Editing a nanobody against an acyl-CoA thioesterase

The target is an acyl-CoA thioesterase from Pseudobutyrivibrio: MSEELMEMLAESLNANEFVKYNHIVMDDIELTGATAHIDIVPETLNVLGIAHGGAHFTLADTCAGYTARADGRQYVTQQSNYYFLKGAKSGRITAKGKVVKRTRKFCIIDVEVTDDNGELVSKGTFDYYCVADHQ

The starting nanobody, numbered sequentially along its chain, is our first reference: QVQLQESGGGLVQAGGSLRLSCAASGSTSSILKRGWYRQAPGKQRELLASINRLRATYYADSVKDRFTISRDNAKNTVYLQINSLKPEDTAVYYCNSVLKLNPDSTETYWGQGTQVTVSS

Predicted structure:
Amino acid sequence: MSEELMEMLAESLNANEFVKYNHIVMDDIELTGATAHIDIVPETLNVLGIAHGGAHFTLADTCAGYTARADGRQYVTQQSNYYFLKGAKSGRITAKGKVVKRTRKFCIIDVEVTDDNGELVSKGTFDYYCVADHQ
Amino acid sequence: QVQLQESGGGLVQAGGSLRLSCAASGSTSSILKRGWYRQAPGKQRELLASINRLRATYYADSVKDRFTISRDNAKNTVYLQINSLKPEDTAVYYCNSVLKLNPDSTETYWGQGTQVTVSS
Repeated sequence: MSEELMEMLAESLNANEFVKYNHIVMDDIELTGATAHIDIVPETLNVLGIAHGGAHFTLADTCAGYTARADGRQYVTQQSNYYFLKGAKSGRITAKGKVVKRTRKFCIIDVEVTDDNGELVSKGTFDYYCVADHQ
Repeated sequence: QVQLQESGGGLVQAGGSLRLSCAASGSTSSILKRGWYRQAPGKQRELLASINRLRATYYADSVKDRFTISRDNAKNTVYLQINSLKPEDTAVYYCNSVLKLNPDSTETYWGQGTQVTVSS
């Protein structure tokens, strides 16, 4: 990935108020996959005291979306299926995206989210539709 | 695989400011995150601020309004601007860099530290 592209992605990410609102931090972006996390706070919990399903999903979608954008193109989320596998009460949950397929029209990304013990807490597949071929 | 050199410490009166610098050399393209820590005598080393490749920043609550981390990628240098200094801020200040070794592992490198002493 070029330094120019990395700086453009960083600017895009740092302008994203929804990512900030959801306490999401992007750790790294590579063409093959990105990594992001949430440090669990009360605002990220559901009424049972575990990380909200929406927090898992938004973390994973953000991670996969920037995995897709690592090729310099613009994307929107087209569809996803997602599994919520284990509750997380505290600490950090970490998403890792992995490219399944890149085409001219779309990108398919798998995401796994793990807790501080390395245990899988959620996972899914995201399809991203390419809406522009430029950075 | 990186070498880190801190500078900018010294003696300053309470209420003053310093800018700490940490220059990195070596395999700097592998750096994922850079941080500033401090350690006062008899205390544990504490994280003050960090900045990653994507310019996401973190600040400890104790310094959030007074300290600012920044970086200059062309110089491979991170800075910590420390304002409104108090005698409690007296410590050795360390920078670190977290490097990606492979997809599943990282390694952390530390500088030797720079002393900040705040007189009342």

All structures and outcomes here are computed predictions, untested by experiment.

1. Problem: In the binder's CDR2, R53 forms salt bridges with target D28 and E30, while L54 sits against target M6, A10, L13, M26, D28 and I29. What does R53L+L54I do to the predicted strength of the complex? Solution: It weakens it greatly, leaving no reliable pose. The lost charge, isoleucine's different branching, or both could be responsible.

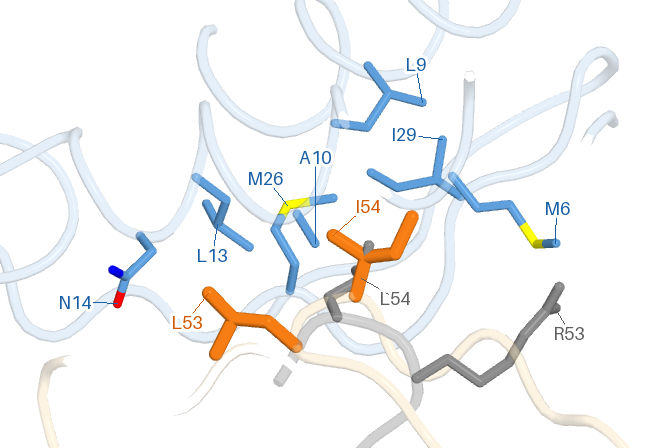
R53L+L54I near target M6, A10, L13 and M26, with old side chains gray, new ones orange and target residues blue. Throughout, dashed lines are the polar contacts of just the one model drawn; the text counts only contacts that most of the models share.

2. Problem: Binder L32 (CDR1) rests on target D28, and R55 (CDR2) pairs with target E7. Is predicted binding preserved, improved or reduced following L32N+R55Q? Solution: Reduced. N32 only grazes target D27 and D28, and Q55 finds no lasting partner. Framework R71 also loses its salt bridge to E7, so weaker charge pairing with that helix may contribute.

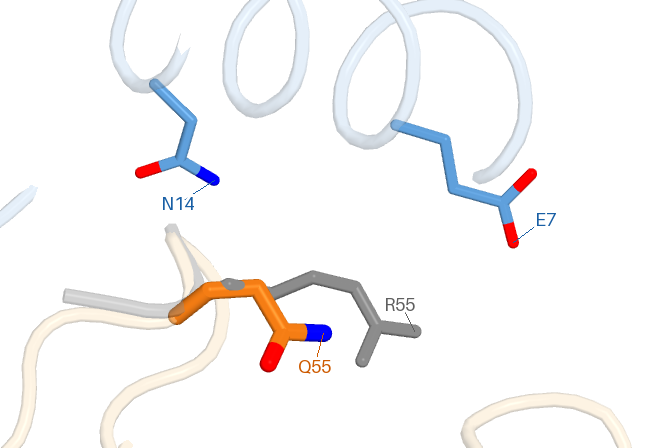
R55Q with target E7 and N14.

3. Problem: Binder T28 and S29, in CDR1, have no stable contact with the target. Is predicted binding impaired by T28I+S29Y? Solution: Not at all; it's enhanced, and this design becomes the reference. I28 stays free, Y29 brushes target E30, and binder R53 now leans on target M6. These modest changes don't clearly explain the gain or say which edit matters.

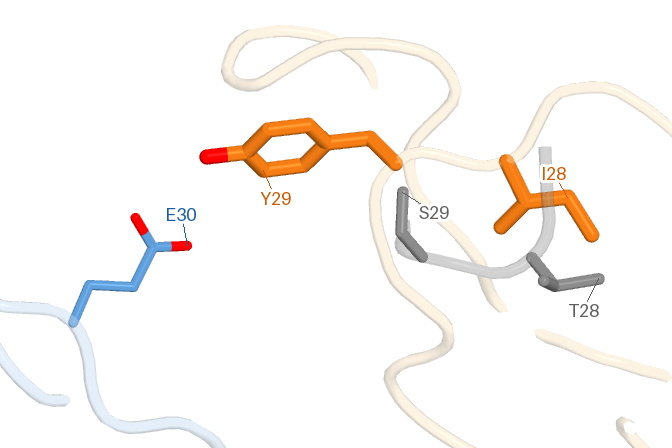
T28I+S29Y with target E30.

4. Problem: Binder Y29 brushes target E30, and N52 (CDR2) hydrogen-bonds to the backbone of target M26. Is Y29A+N52R predicted to be affinity-enhancing, affinity-reducing or affinity-neutral? Solution: Strongly affinity-reducing, with no dependable pose. Arginine may be too long for asparagine's place beside the target strand, though the tyrosine is lost too.

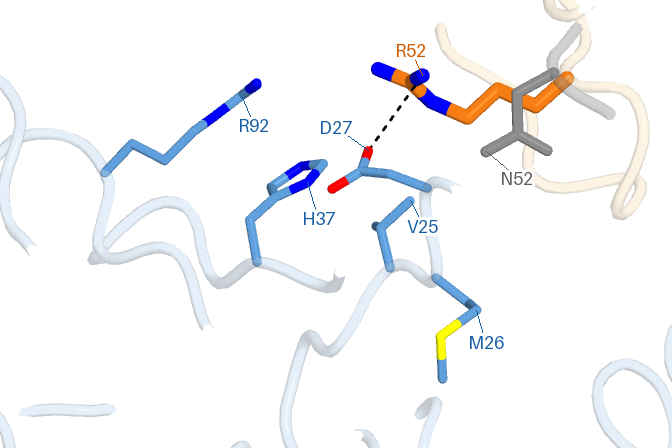
N52R with target V25, M26 and D27.

5. Problem: Binder L54 occupies the largely nonpolar patch formed by target M6, A10, L13, M26 and I29. What does L54F do to the modelled strength of the complex? Solution: It strengthens it, giving a new reference. F54 keeps that packing and adds target D27, though the backbone hydrogen bond to target N14 goes. Binder Y29 now hydrogen-bonds to target E30. The larger ring probably fills the space between helix and strand better.

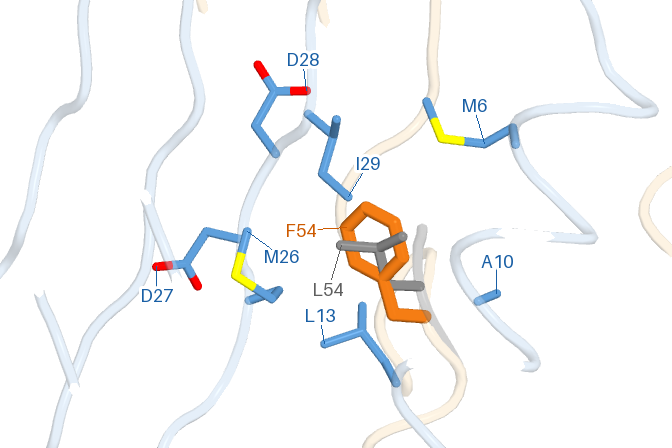
L54F with target M6, A10, L13, M26, D27 and I29.

6. Problem: Binder R53 now pairs with target E3 and lies against target M6. Is predicted binding preserved, improved or reduced following R53L? Solution: Preserved, and the reference stays. L53 keeps the M6 contact without the salt bridge, suggesting that nonpolar packing is enough here in this design.

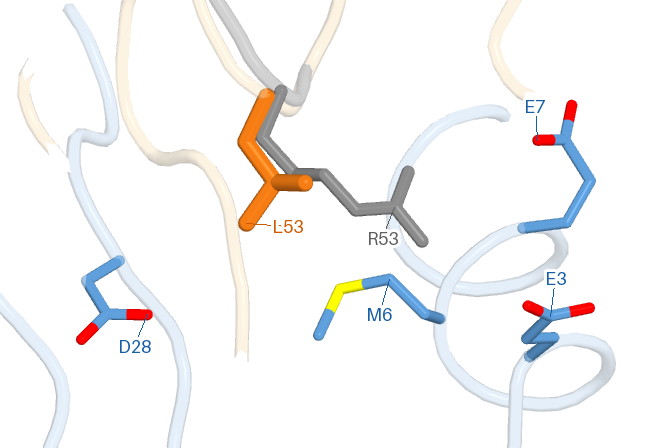
R53L with target E3, M6, E7 and D28.

7. Problem: Binder S30 (CDR1) has no regular partner, while R53 touches target E3 and M6. Is predicted binding impaired by S30R+R53L? Solution: No, it's preserved, and the reference is unchanged. L53 again meets M6. R30 reaches target M6, forms salt bridges with target D28 and E30, and hydrogen-bonds to the target's I29 backbone. These extra contacts bring no evident gain over R53L alone.

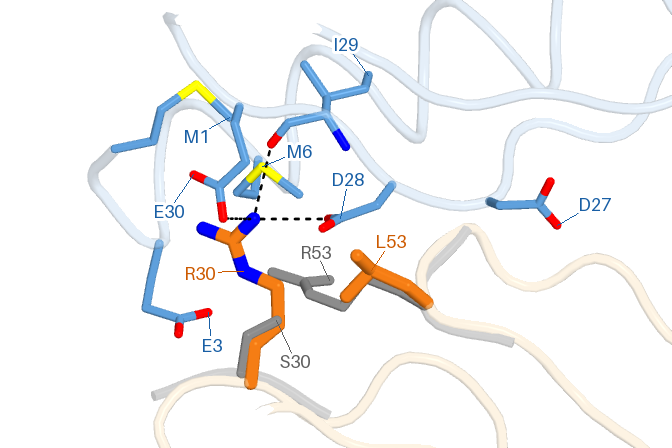
S30R+R53L with target M6, D28, I29 and E30.

8. Problem: Binder Y29 hydrogen-bonds to target E30, and R53 contacts target E3 and M6. How should Y29W+R53I be categorised by predicted affinity? Solution: Sharply affinity-reducing, with no trustworthy pose. Since leucine is tolerated at 53, charge loss alone is an unlikely cause. Isoleucine's shape, or tryptophan's bulk and missing hydroxyl, could be.

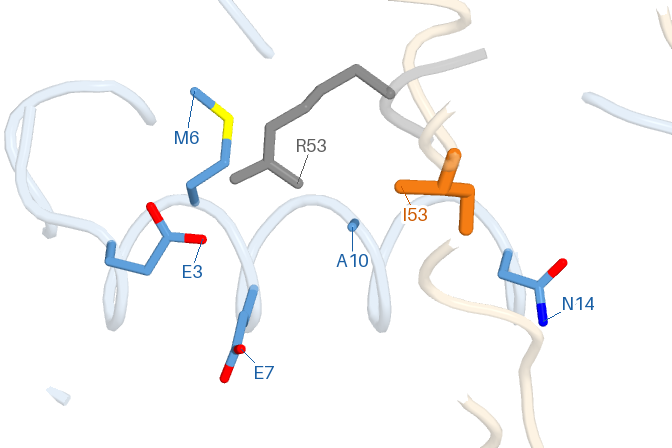
R53I with target E3, M6 and E7.

9. Problem: Binder L32 rests on target D28, and F54 fills the patch around target L13 and M26. What does L32F+F54Y do to the predicted strength of the complex? Solution: It weakens it severely, and no convincing pose emerges. Both side chains grow, so crowding is plausible, as is the cost of burying a hydroxyl.

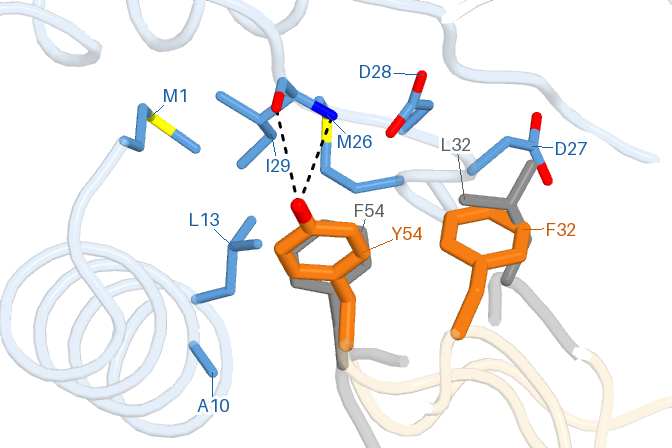
L32F+F54Y with target L13, M26, D27 and D28.

10. Problem: Binder F54 spans the nonpolar patch and target D27 and D28, while P103 (CDR3) skims target E30. Is modelled binding preserved, improved or reduced following F54M+P103T? Solution: Reduced. M54 keeps the nonpolar partners but loses both aspartates, T103 holds no contact, and binder Y29 loses its hydrogen bond. Methionine may fill the site less well, or removing proline may loosen CDR3.

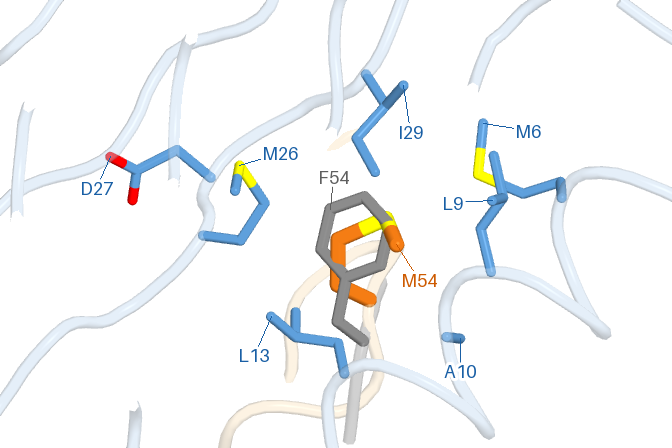
F54M with target M6, A10, L13, M26 and I29.

11. Problem: Neither binder S30 nor T57 (CDR2) consistently touches the target. Is predicted binding impaired by S30R+T57I? Solution: No, it's enhanced, and both edits enter the reference. R30 pairs with target E3 and E30, packs against target M6 and hydrogen-bonds to the target's M1 backbone. I57 stays unengaged, while binder R55 gains contact with target N14. Arginine seems suited to this acidic corner, but S30R adds little alongside R53L, so the gain may depend on R53 or I57.

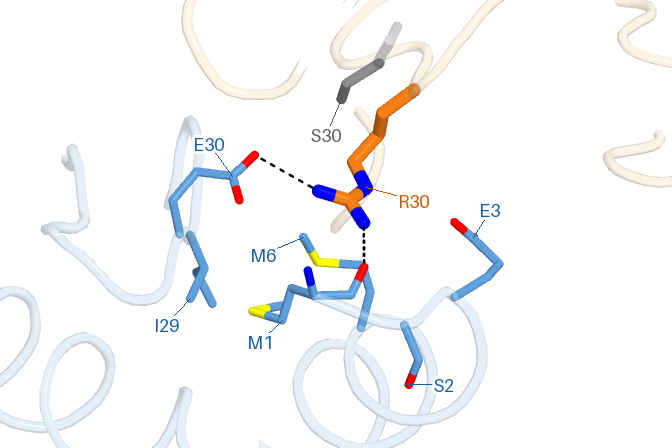
S30R with target M1, E3, M6 and E30.

12. Problem: Binder L32 touches target D28, and F54 covers the nonpolar patch. Which category of predicted affinity fits L32R+F54I? Solution: Affinity-reducing, by a wide margin. The binder shifts, R32 finds no stable partner, and I54 loses target A10, D27 and D28. Binder Y29 loses its hydrogen bond, and R30 its links to target M1 and E3. The smaller residue at 54 may anchor the loop poorly, though R32 could also drive the shift.

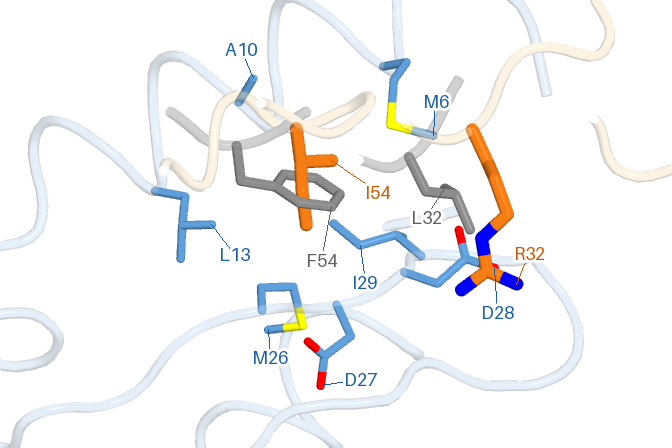
L32R+F54I with target M6, A10, L13, M26 and D28.

13. Problem: Binder L32 and N52 both meet the target strand, at D28 and the M26 backbone respectively. What does L32H+N52L do to the computed strength of the complex? Solution: It weakens it greatly, with no credible pose. Leucine's side chain cannot make asparagine's hydrogen bond, a possible cause that can't be separated from the change at 32.

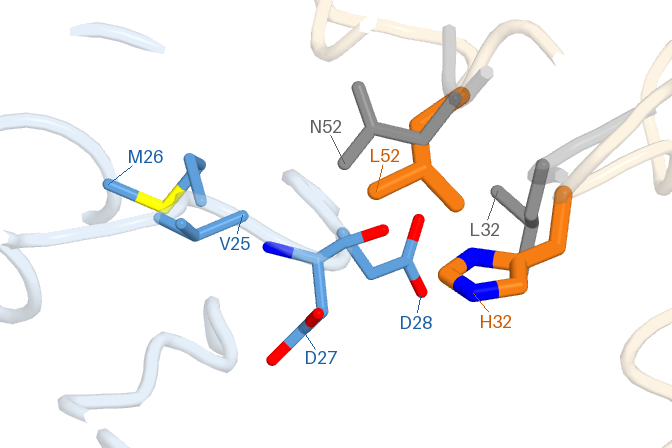
L32H+N52L with target V25, M26, D27 and D28.

14. Problem: Binder Y29 bonds to target E30, and R53 now pairs with target E3 and E7 while touching M6. Is predicted binding preserved, improved or reduced following Y29N+R53K? Solution: Reduced. N29 loses contact, K53 keeps M6 but switches its salt bridge to target D28, and binder R30 lets go of target M1, E3 and M6. The neighbouring side chains may help position one another.

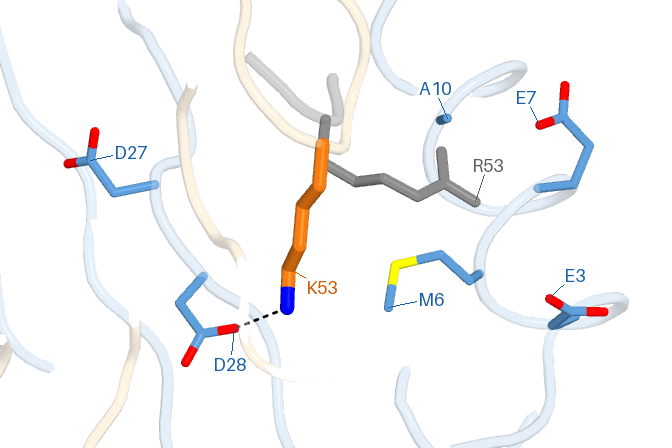
R53K with target E3, M6, E7 and D28.

15. Problem: Binder L32 lies against acidic target D28, and F54 against the nonpolar patch. Is predicted binding impaired by L32E+F54Y? Solution: Yes, badly. E32 puts a negative charge beside D28, which probably repels it. Y54 hydrogen-bonds to the target's I29 backbone but loses target A10, and binder R30 releases target M1 and E3.

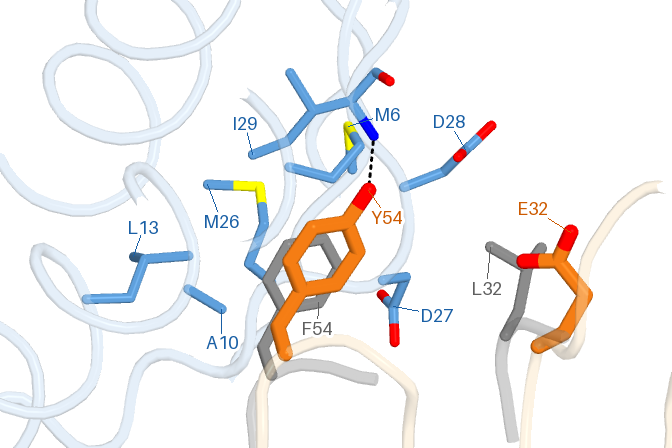
L32E+F54Y with target M26, D27, D28 and I29.

16. Problem: Binder R30 links target M1, E3, M6 and E30, and F54 also touches M6. Is R30L+F54Y predicted to enhance affinity, reduce it or leave it unchanged? Solution: To reduce it greatly. L30 keeps only M6, while Y54 again bonds to the target's I29 backbone and this time loses M6. Every tyrosine design at 54 fares poorly, hinting that the hydroxyl disturbs the fit, although each carries a second edit.

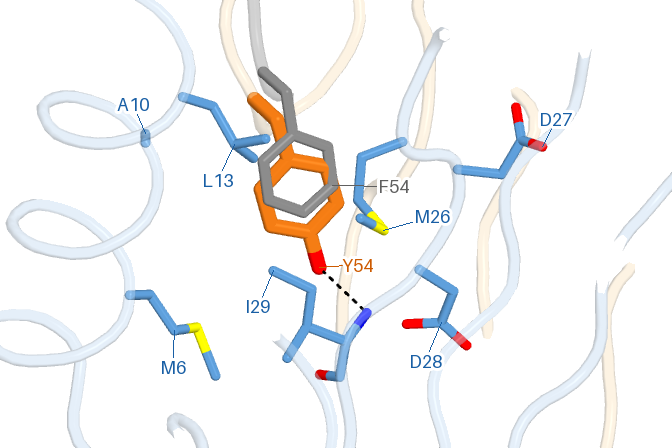
F54Y with target M6, L13, M26 and I29.

17. Problem: Binder R30 pairs with target E3 and E30, and L32 rests on target D28. What does R30K+L32R do to the predicted strength of the complex? Solution: It weakens it greatly. R32 forms salt bridges with D28 and E30, but K30 holds no contact and binder Y29 loses its hydrogen bond. R32 may be competing for E30, and lysine may be unable to match arginine's spread of bonds.

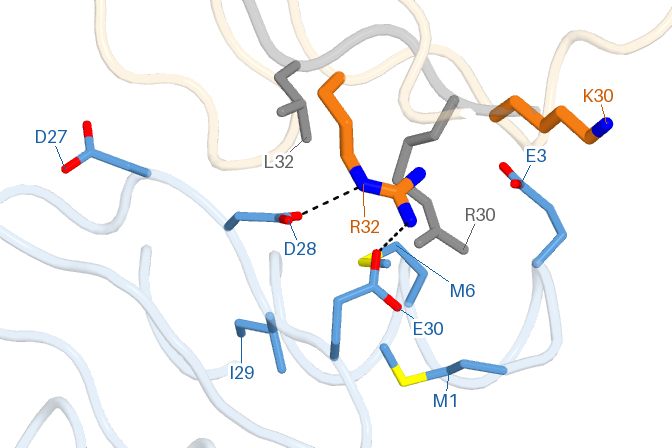
R30K+L32R with target M1, E3, D28 and E30.

The best overall is design 11, carrying T28I+S29Y+S30R+L54F+T57I. It has a confidently modelled interface and is predicted to bind far better than the start: QVQLQESGGGLVQAGGSLRLSCAASGSIYRILKRGWYRQAPGKQRELLASINRFRAIYYADSVKDRFTISRDNAKNTVYLQINSLKPEDTAVYYCNSVLKLNPDSTETYWGQGTQVTVSS

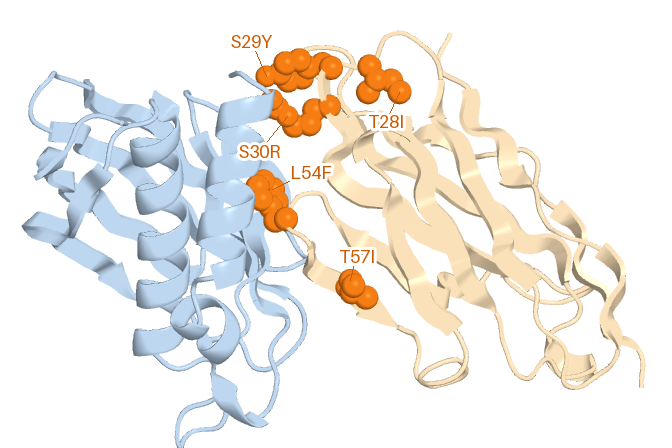
The final complex, with the target pale blue, the binder pale orange and side chains that differ from the start as orange spheres.

What does this target want? The predictions favor a nonpolar anchor surrounded by partners for its acidic residues. Phenylalanine at binder position 54 fills the patch formed by target M6, A10, L13, M26 and I29, and is the only gain traced to a single edit. Around it, binder R30, R53, R55 and K100 pair with target E3, E7, D28 and E30, although leucine is tolerated at 53 in the designs tested. The predictions also favor tyrosine at 29 bonding to target E30, asparagine at 52 bonding to the target's M26 backbone, and leucine at 32 against target D28.

The evidence on what to avoid comes from paired edits, so it is less certain. It points away from tyrosine, isoleucine or methionine at 54, from replacing L32 or N52, and from placing a negative charge beside target D28. A new salt bridge is no guarantee of better predicted binding, especially when existing contacts are lost with it.